Mutating a nanobody against a DUF6566 protein

A phenylalanine, with a proline just before it and two aspartates just after, stood out in one loop of the target, a DUF6566 domain-containing protein from Burkholderiaceae. The sequence used may be only one domain of that protein.

Target: MKTIRYRGYDIQPDCPYFDDIRRWGVRCLIRRSGHDGPQPEPATSQEFFGTEQEAIAAGIECARAMIDGHLDRGTGALVNLERF

Starting binder, a 124-residue nanobody: QVQLVESGGGLVQTGDSLRLSCAASGRTISEYTMGWFRQAPGKERELVAAIYRDEGYIYYADFAKGRFTISRDNAKNMLYLRMSSLKPEDTAVYYCAASREGLGKPSLSNKVYWGQGTQVTVSS

Predicted starting complex, target first:
């Protein structure tokens, strides 16, 4: 899956498929751009979609919102990426 | 191997609420995707709700959305289904299920463990 760069972070879509319900879950992995550092931080939502493409789009929006919250308001789990 | 025992079923009236419990033993439920299924007479068993092992994703069937809540208590090794606004079409035997991979693909390498079920009957 293609990595998206956003405000100094890399967003990697990583949507799981649930074959019992035939749905895609929403998840992206966030890393600081250019760092070989710690475990990435997940951006998730409780929504399910019928196609991978829909889930990826939702995941990117979720990840961008998480990055914006961190940079603009100092909120969220992305502080964990700042120590490396 | 995990053992599952359901409880909390019974006879209730339309509009009532009821909480089903599933006591697990042998293994901790945090290691499994857990779910509730139901089966009405003459119908196929159907998924009601699931909590997936990784990331804690929660799925509800359309008929359950807004009326049913699945939850787990890892310390007590319990799975719950709170059902509200019950309707006669919710009448069924309700089953607790556990799997390490997924609830829809039983196989030699992916066993789904089932409880014996608890009857829920909703009268008019």
């Amino acid at each position: 899956m293609k990595t998206i760069r956003y405000r100094g972070y890399d967003i990697q879509p990583d949507c799981p498929y649930f074959d019992d319900i035939r749905r895609w879950g929403v998840r992206c992995l966030i890393r600081r751009s250019g760092h070989d550092g710690p475990q990435p931080e997940p951006a998730t939502s409780q929504e399910f979609f019928g196609t991978e493409q829909e889930a990826i789009a939702a995941g990117i929006e979720c990840a961008r919102a998480m990055i914006d919250g961190h940079l603009d308001r100092g909120t969220g789990a992305l502080v964990n990426l700042e120590r490396f | 191997q995990v053992q599952l025992v359901e409880s909390g079923g019974g006879l209730v009236q339309t509009g009532d609420s009821l909480r089903l419990s599933c006591a697990a033993s042998g293994r901790t439920i945090s290691e499994y995707t857990m779910g509730w299924f139901r089966q009405a007479p003459g119908k196929e068993r159907e998924l009601v709700a699931a909590i997936y092992r990784d990331e804690g994703y929660i799925y509800y069937a359309d008929f359950a959305k807004g009326r049913f809540t699945i939850s787990r208590d890892n310390a007590k090794n319990m799975l719950y289904l709170r059902m509200s606004s019950l309707k006669p079409e919710d009448t069924a035997v309700y089953y607790c299920a556990a799997s390490r991979e997924g609830l829809g693909k039983p196989s030699l390498s992916n066993k789904v463990y089932w409880g014996q079920g608890t009857q829920v009957t909703v009268s008019s």

All structures and binding effects here were computed, and would need experiments to confirm them. A script chose the mutations, and each trial was built on and compared with the best design so far, called the baseline. Numbering runs sequentially along each chain, without an antibody scheme.

The first trial changed the binder's E to D at position 31 in CDR1 and E to Y at position 55 in CDR2. The starting design had no reliable pose, so neither glutamate had known contacts. Compared with that baseline, the pair produced tighter predicted binding and was kept. D31 found no consistent partner, while Y55 rested against the target's P16 and R27. An aromatic ring suits both proline and arginine, making Y55 the likelier contributor, though neither mutation was tested alone.

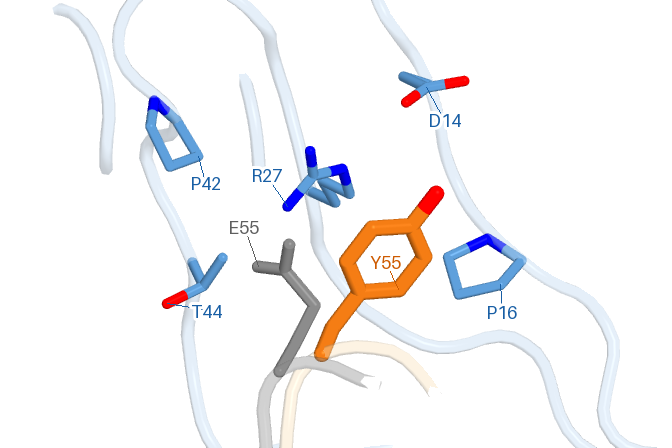
E to Y at position 55 near target P16 and R27, with the old side chain gray, the new one orange and target residues blue. Dashes in these pictures mark polar contacts in a single prediction; the description keeps to bonds found in a majority of the models.

Next came Y to S at position 59 in CDR2, where the tyrosine lay against the target's I21 and F48. Following this mutation, the complex was predicted to be far less stable, and the baseline stood. No dependable pose emerged. Serine was probably too small and polar to cover those hydrophobic side chains.

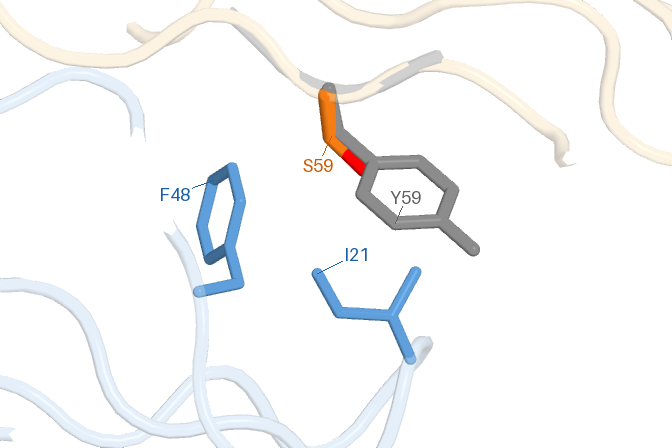
Y to S at position 59, overlaid on the earlier pose beside target I21 and F48.

Trial 3 combined Y to H at position 57, also in CDR2, with Y to E at position 59. Y57 touched the target's P16, F18, G25, V26 and F48 and hydrogen-bonded to the V26 backbone, while Y59 covered I21 and F48. The pair greatly hindered predicted binding and was dropped. The binder could not be placed confidently. Both replacements were more polar, which plausibly suited this greasy surface poorly, but their effects could not be separated.

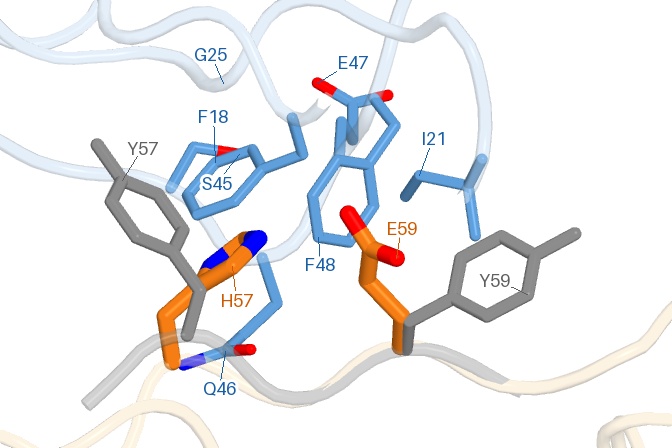
Y to H at position 57 and Y to E at position 59, overlaid on the earlier pose near target F18, I21 and F48.

Trial 4 tried Y to I at position 57 alone, replacing the ring that sat among the target's P16, F18, G25, V26 and F48. The predicted binding verdict: worsened, so tyrosine stayed. Again the pose was uncertain. Hydrophobicity alone apparently was not enough, perhaps because a short, branched side chain could not fill the space of a flat ring.

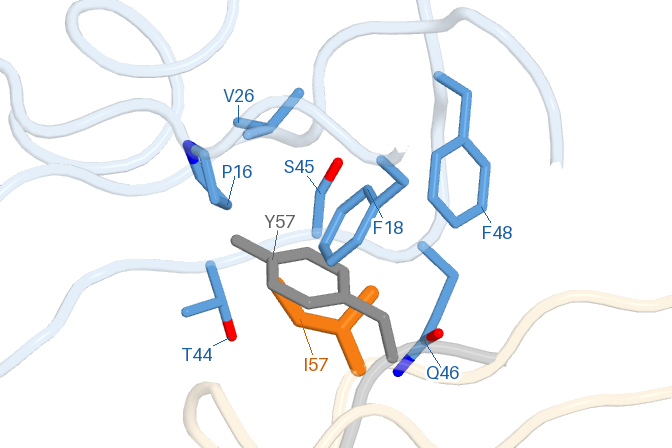
Y to I at position 57, with target P16, F18, V26 and F48.

In trial 5 the binder was changed by Y to F at position 57, removing the hydroxyl from the residue that hydrogen-bonded to the target's V26. What followed was enhanced predicted binding, and this became the baseline. F57 kept the same neighbors without the hydrogen bond. Elsewhere, binder D54 now touched target F18, and binder L103 touched target D20. The ring seemed to be what mattered, and the hydrogen bond may not have repaid the cost of burying a polar group.

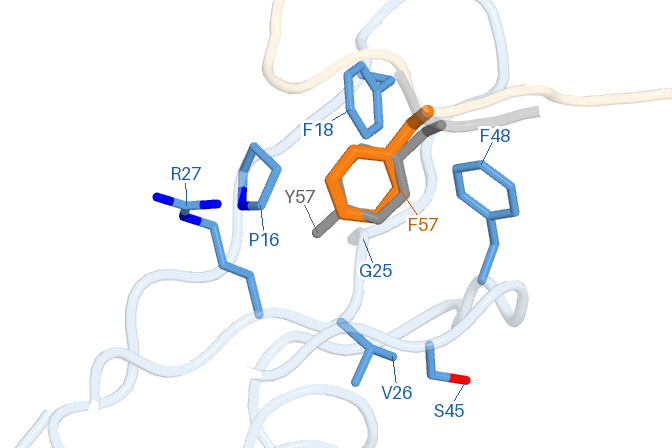
Y to F at position 57 among target P16, F18, G25, V26 and F48.

Trial 6 made L to F at position 103 in CDR3, where leucine leaned on the target's D20. Against the baseline, it produced about equivalent predicted binding and was not adopted. F103 still touched D20 and added a hydrogen bond to it through the binder's backbone, without any evident payoff.

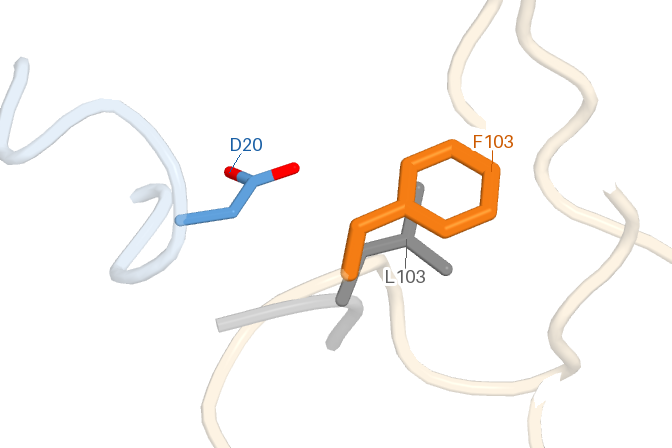
L to F at position 103 beside target D20.

Trial 7 brought together D to L at position 54 in CDR2, Y to F at position 59 and G to N at position 102 in CDR3. On the target, D54 had touched F18, Y59 had covered I21 and F48, and G102 had only grazed D19. Following these mutations, the modelled complex was more stable, and all three were carried forward. L54 reached P16 as well as F18, F59 kept the tyrosine's partners, and N102 hydrogen-bonded to D19 while resting on D20. Binder Y52 also met target I21, and L103 traded its packing against D20 for a backbone hydrogen bond. Nonpolar groups on the hydrophobic patch and an amide by the aspartates both made chemical sense, but this trial could not divide the credit.

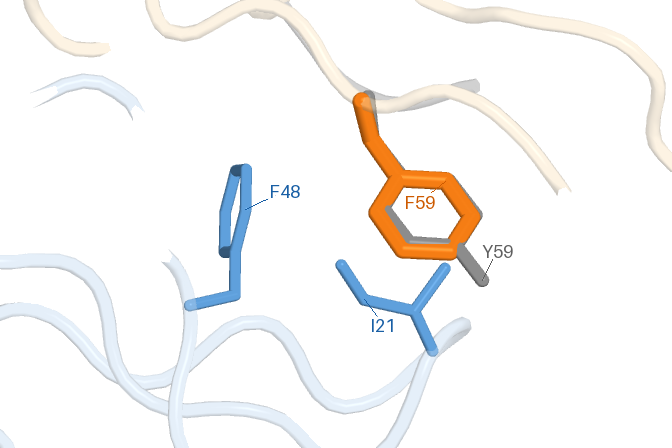
Y to F at position 59 against target I21 and F48.

Trial 8 paired Y to G at position 55 with L to F at position 103. Y55 lay along the target's R27, and L103 bonded to D20 through its backbone. The combination hindered predicted binding and was discarded. G55 hardly reached R27, whereas F103 preserved the backbone bond. Losing the ring against the arginine was the likelier cause, although glycine may also have loosened the loop.

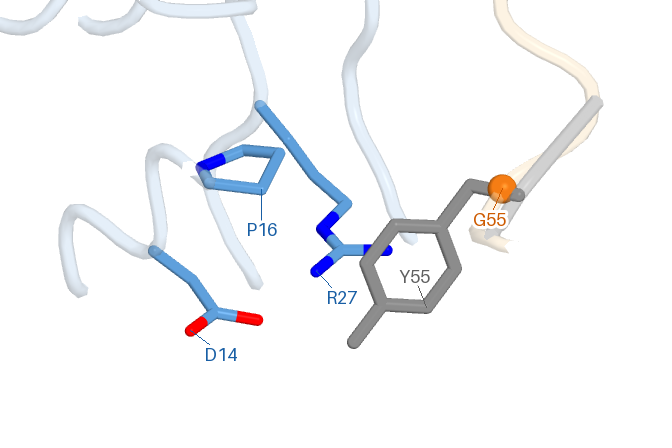
Y to G at position 55 near target D14, P16 and R27.

Trial 9 was the reversion L to D at position 54, where leucine spanned the target's P16 and F18. The verdict on computed binding: worsened, and leucine stayed. D54 touched only F18, and binder Y55 picked up P16. This isolated one mutation from trial 7 and suggested that a nonpolar side chain suited those rings better than a carboxylate, especially on an already acidic loop.

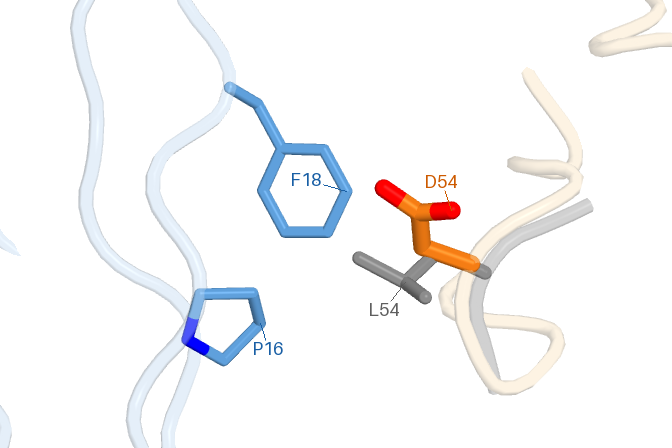
L to D at position 54 beside target P16 and F18.

For trial 10 the binder was changed by F to M at position 59, the residue covering the target's I21 and F48. Predicted binding was impaired, so the baseline held. M59 reached the same partners and Y55 gained target P16, but binder Y52 lost I21. A flexible methionine probably offered a less complete surface than a rigid ring.

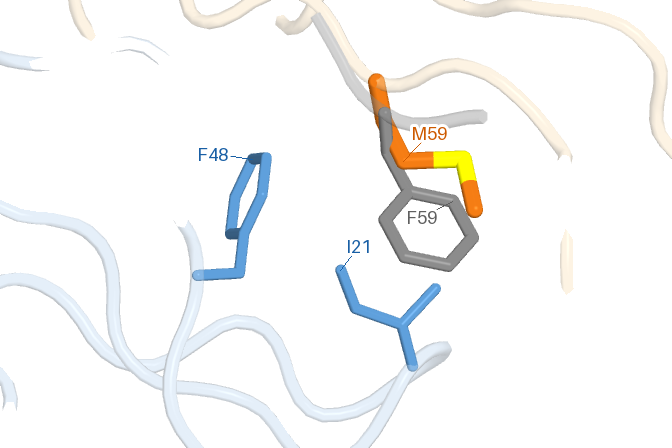
F to M at position 59 with target I21 and F48.

Trial 11 made Y to R at position 55, F to Y at position 59 and G to Y at position 104 in CDR3. Y55 had contacted the target's R27, F59 had contacted I21 and F48, and G104 had just brushed D20. Relative to the baseline, the set produced much looser predicted binding and was rejected. R55 had no stable contact, Y59 kept both partners, and Y104 lay against D20. Binder Y52 lost I21, and L103 lost its bond to D20. Repulsion between R55 and target R27, or crowding by Y104, could have contributed. Tyrosine at 59 had been tolerated earlier.

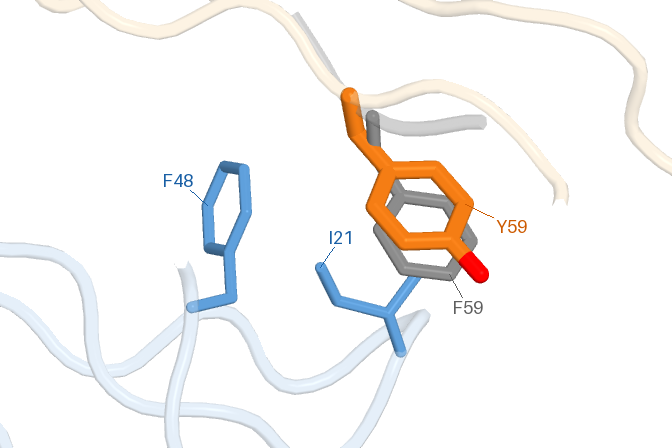
F to Y at position 59 facing target I21 and F48.

Trial 12 used Y to S at position 55 and F to D at position 59, replacing the rings on the target's R27 and on I21 and F48. Afterward the complex was predicted to be less stable, and neither was kept. The binder adopted a different pose. S55 made backbone hydrogen bonds to target S45 and E61, bonded further to E61, and touched A58 and C62, while D59 formed a salt bridge with target R73. These polar contacts apparently did not make up for the lost aromatic packing.

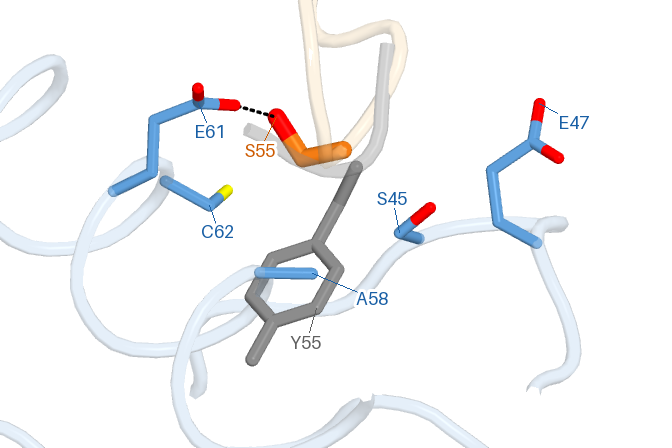
Y to S at position 55 near target S45, A58, E61 and C62, with the old binder overlaid on the new pose.

Trial 13 returned to L to F at position 103, now alone on the trial 7 baseline, where leucine's backbone bonded to the target's D20. For this binder, the mutation helped predicted binding and was adopted. F103 made the same bond, so the contacts did not explain the gain. Its neutral showing in trial 6 suggested a dependence on the surrounding residues, and its gain here pointed further toward G55 as the problem in trial 8.

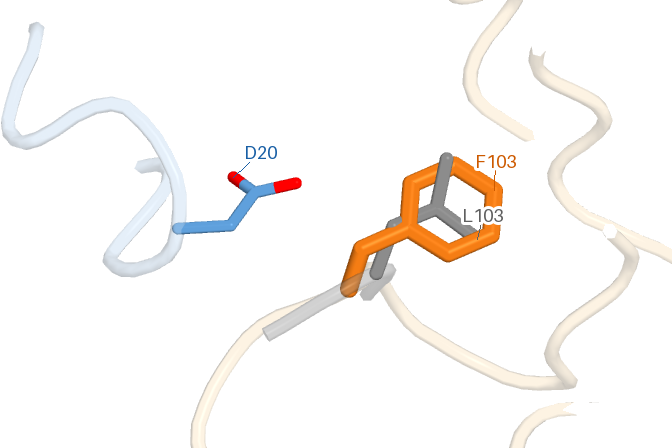
L to F at position 103 next to target D20.

Trial 14 combined I to M at position 58 in CDR2 with F to W at position 59. I58 only skimmed the target's Q46 and F48, while F59 sat on I21 and F48. The predicted binding verdict: roughly steady, leaving the baseline in place. M58 remained peripheral, W59 kept the same partners, and binder F103 gained packing against target D20. Position 59 seemed to have room for a larger ring, with no clear benefit in this pairing.

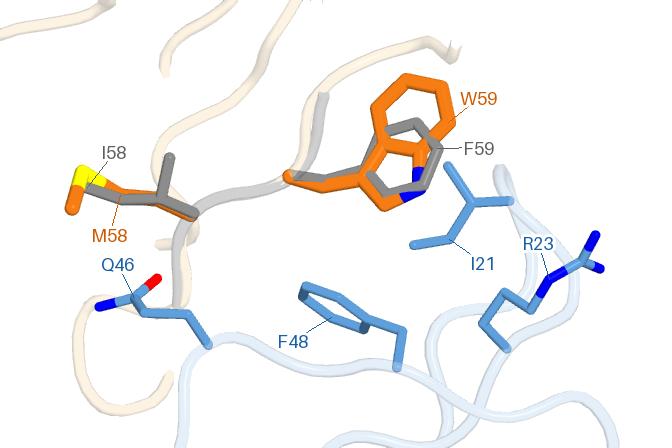
I to M at position 58 and F to W at position 59, with target I21, R23, Q46 and F48.

In trial 15 the binder was changed by F to W at position 57, F to I at position 59 and G to R at position 104. F57 had nestled among the target's P16, F18, G25, V26 and F48, F59 had covered I21 and F48, and G104 had lightly touched D19 and D20. What followed was a large impairment of predicted binding, and the set was dropped. No trustworthy pose remained. Tryptophan may have overfilled its site and isoleucine removed a ring, but no single mutation could be blamed.

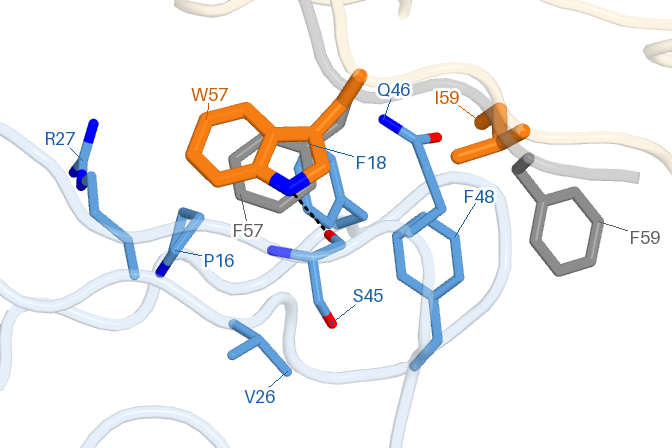
F to W at position 57 and F to I at position 59, near target P16, F18, V26 and F48.

Trial 16 tested G to S at position 104, at the fringe of the target's D19 and D20. Compared with the baseline, it produced essentially equivalent predicted binding, and glycine stayed. S104 hydrogen-bonded to D19, binder N102 gained target F18 and F103 gained D20, but L54 lost F18. The gains and the loss may have cancelled, and a hydrogen bond at the edge of an interface often adds little.

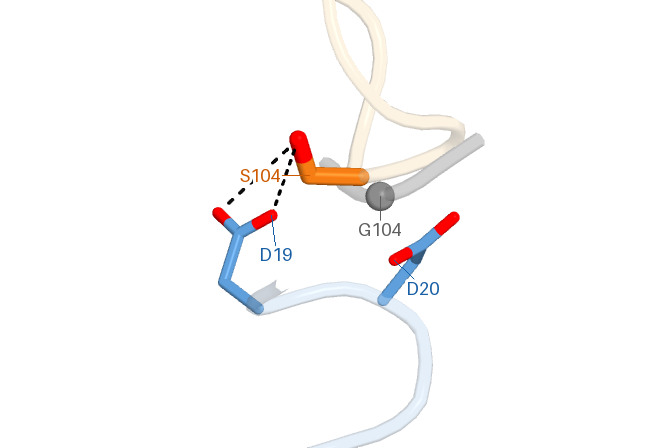
G to S at position 104 beside target D19 and D20.

Trial 17 repeated F to M at position 59, the ring on the target's I21 and F48, this time with F103 present. Following the mutation, the computed complex was less stable, so phenylalanine stayed. As before, M59 kept both partners while binder Y52 lost I21. The repeat supported the idea that a ring here also helped seat Y52.

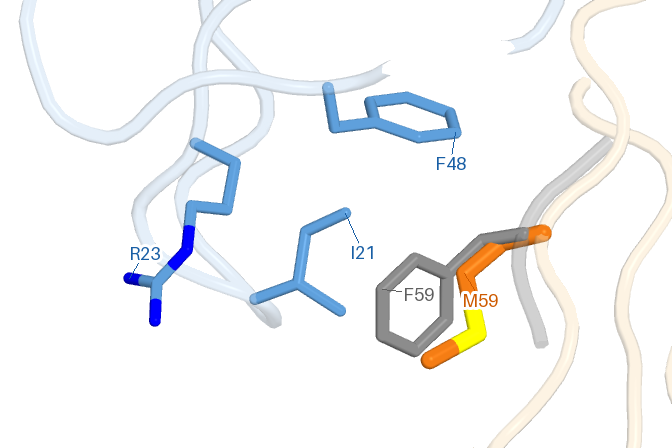
F to M at position 59 near target I21, R23 and F48.

Trial 18 made F to R at position 57, in the hollow lined by the target's P16, F18, G25, V26 and F48. The mutation severely hindered predicted binding and was rejected. The model gave no convincing pose. Arginine would have brought a charge into a nonpolar site close to the target's own R27, which probably explained the loss.

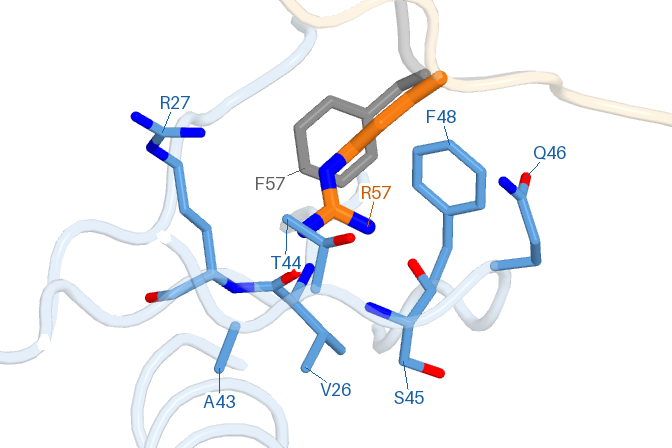
F to R at position 57, overlaid on the earlier pose near target V26, R27 and F48.

The best design overall was the one from trial 13, carrying D31, L54, Y55, F57, F59, N102 and F103. It was predicted to bind far better than the start, although its modelled interface was only moderately confident.

Final binder: QVQLVESGGGLVQTGDSLRLSCAASGRTISDYTMGWFRQAPGKERELVAAIYRLYGFIFYADFAKGRFTISRDNAKNMLYLRMSSLKPEDTAVYYCAASRENFGKPSLSNKVYWGQGTQVTVSS

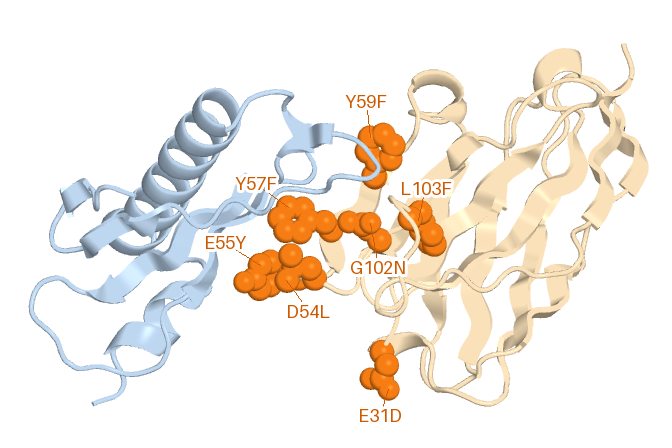
The whole final complex, with the target pale blue, the binder pale orange and side chains that differ from the start as orange spheres.

Taken together, the predictions favored a hydrophobic, largely aromatic CDR2 across the target's loop and neighboring strands. Binder position 57 did best as phenylalanine, amid target P16, F18, G25, V26 and F48. Position 59 wanted a ring over I21 and F48, with phenylalanine retained and tyrosine or tryptophan apparently tolerated. Leucine at 54 suited P16 and F18, and tyrosine at 55 suited R27. The binder's unmutated Y52 touched F18, D20 and I21 and hydrogen-bonded to D20.

At the target's acidic D19 and D20, the predictions favored a design with hydrogen bonding from CDR3, through N102 (never tested alone) and the backbone of F103, and with a small residue at 104. They argued against small, charged or non-aromatic residues at 57 and 59, aspartate at 54, and, less directly, removing the ring at 55 or adding bulk at 104.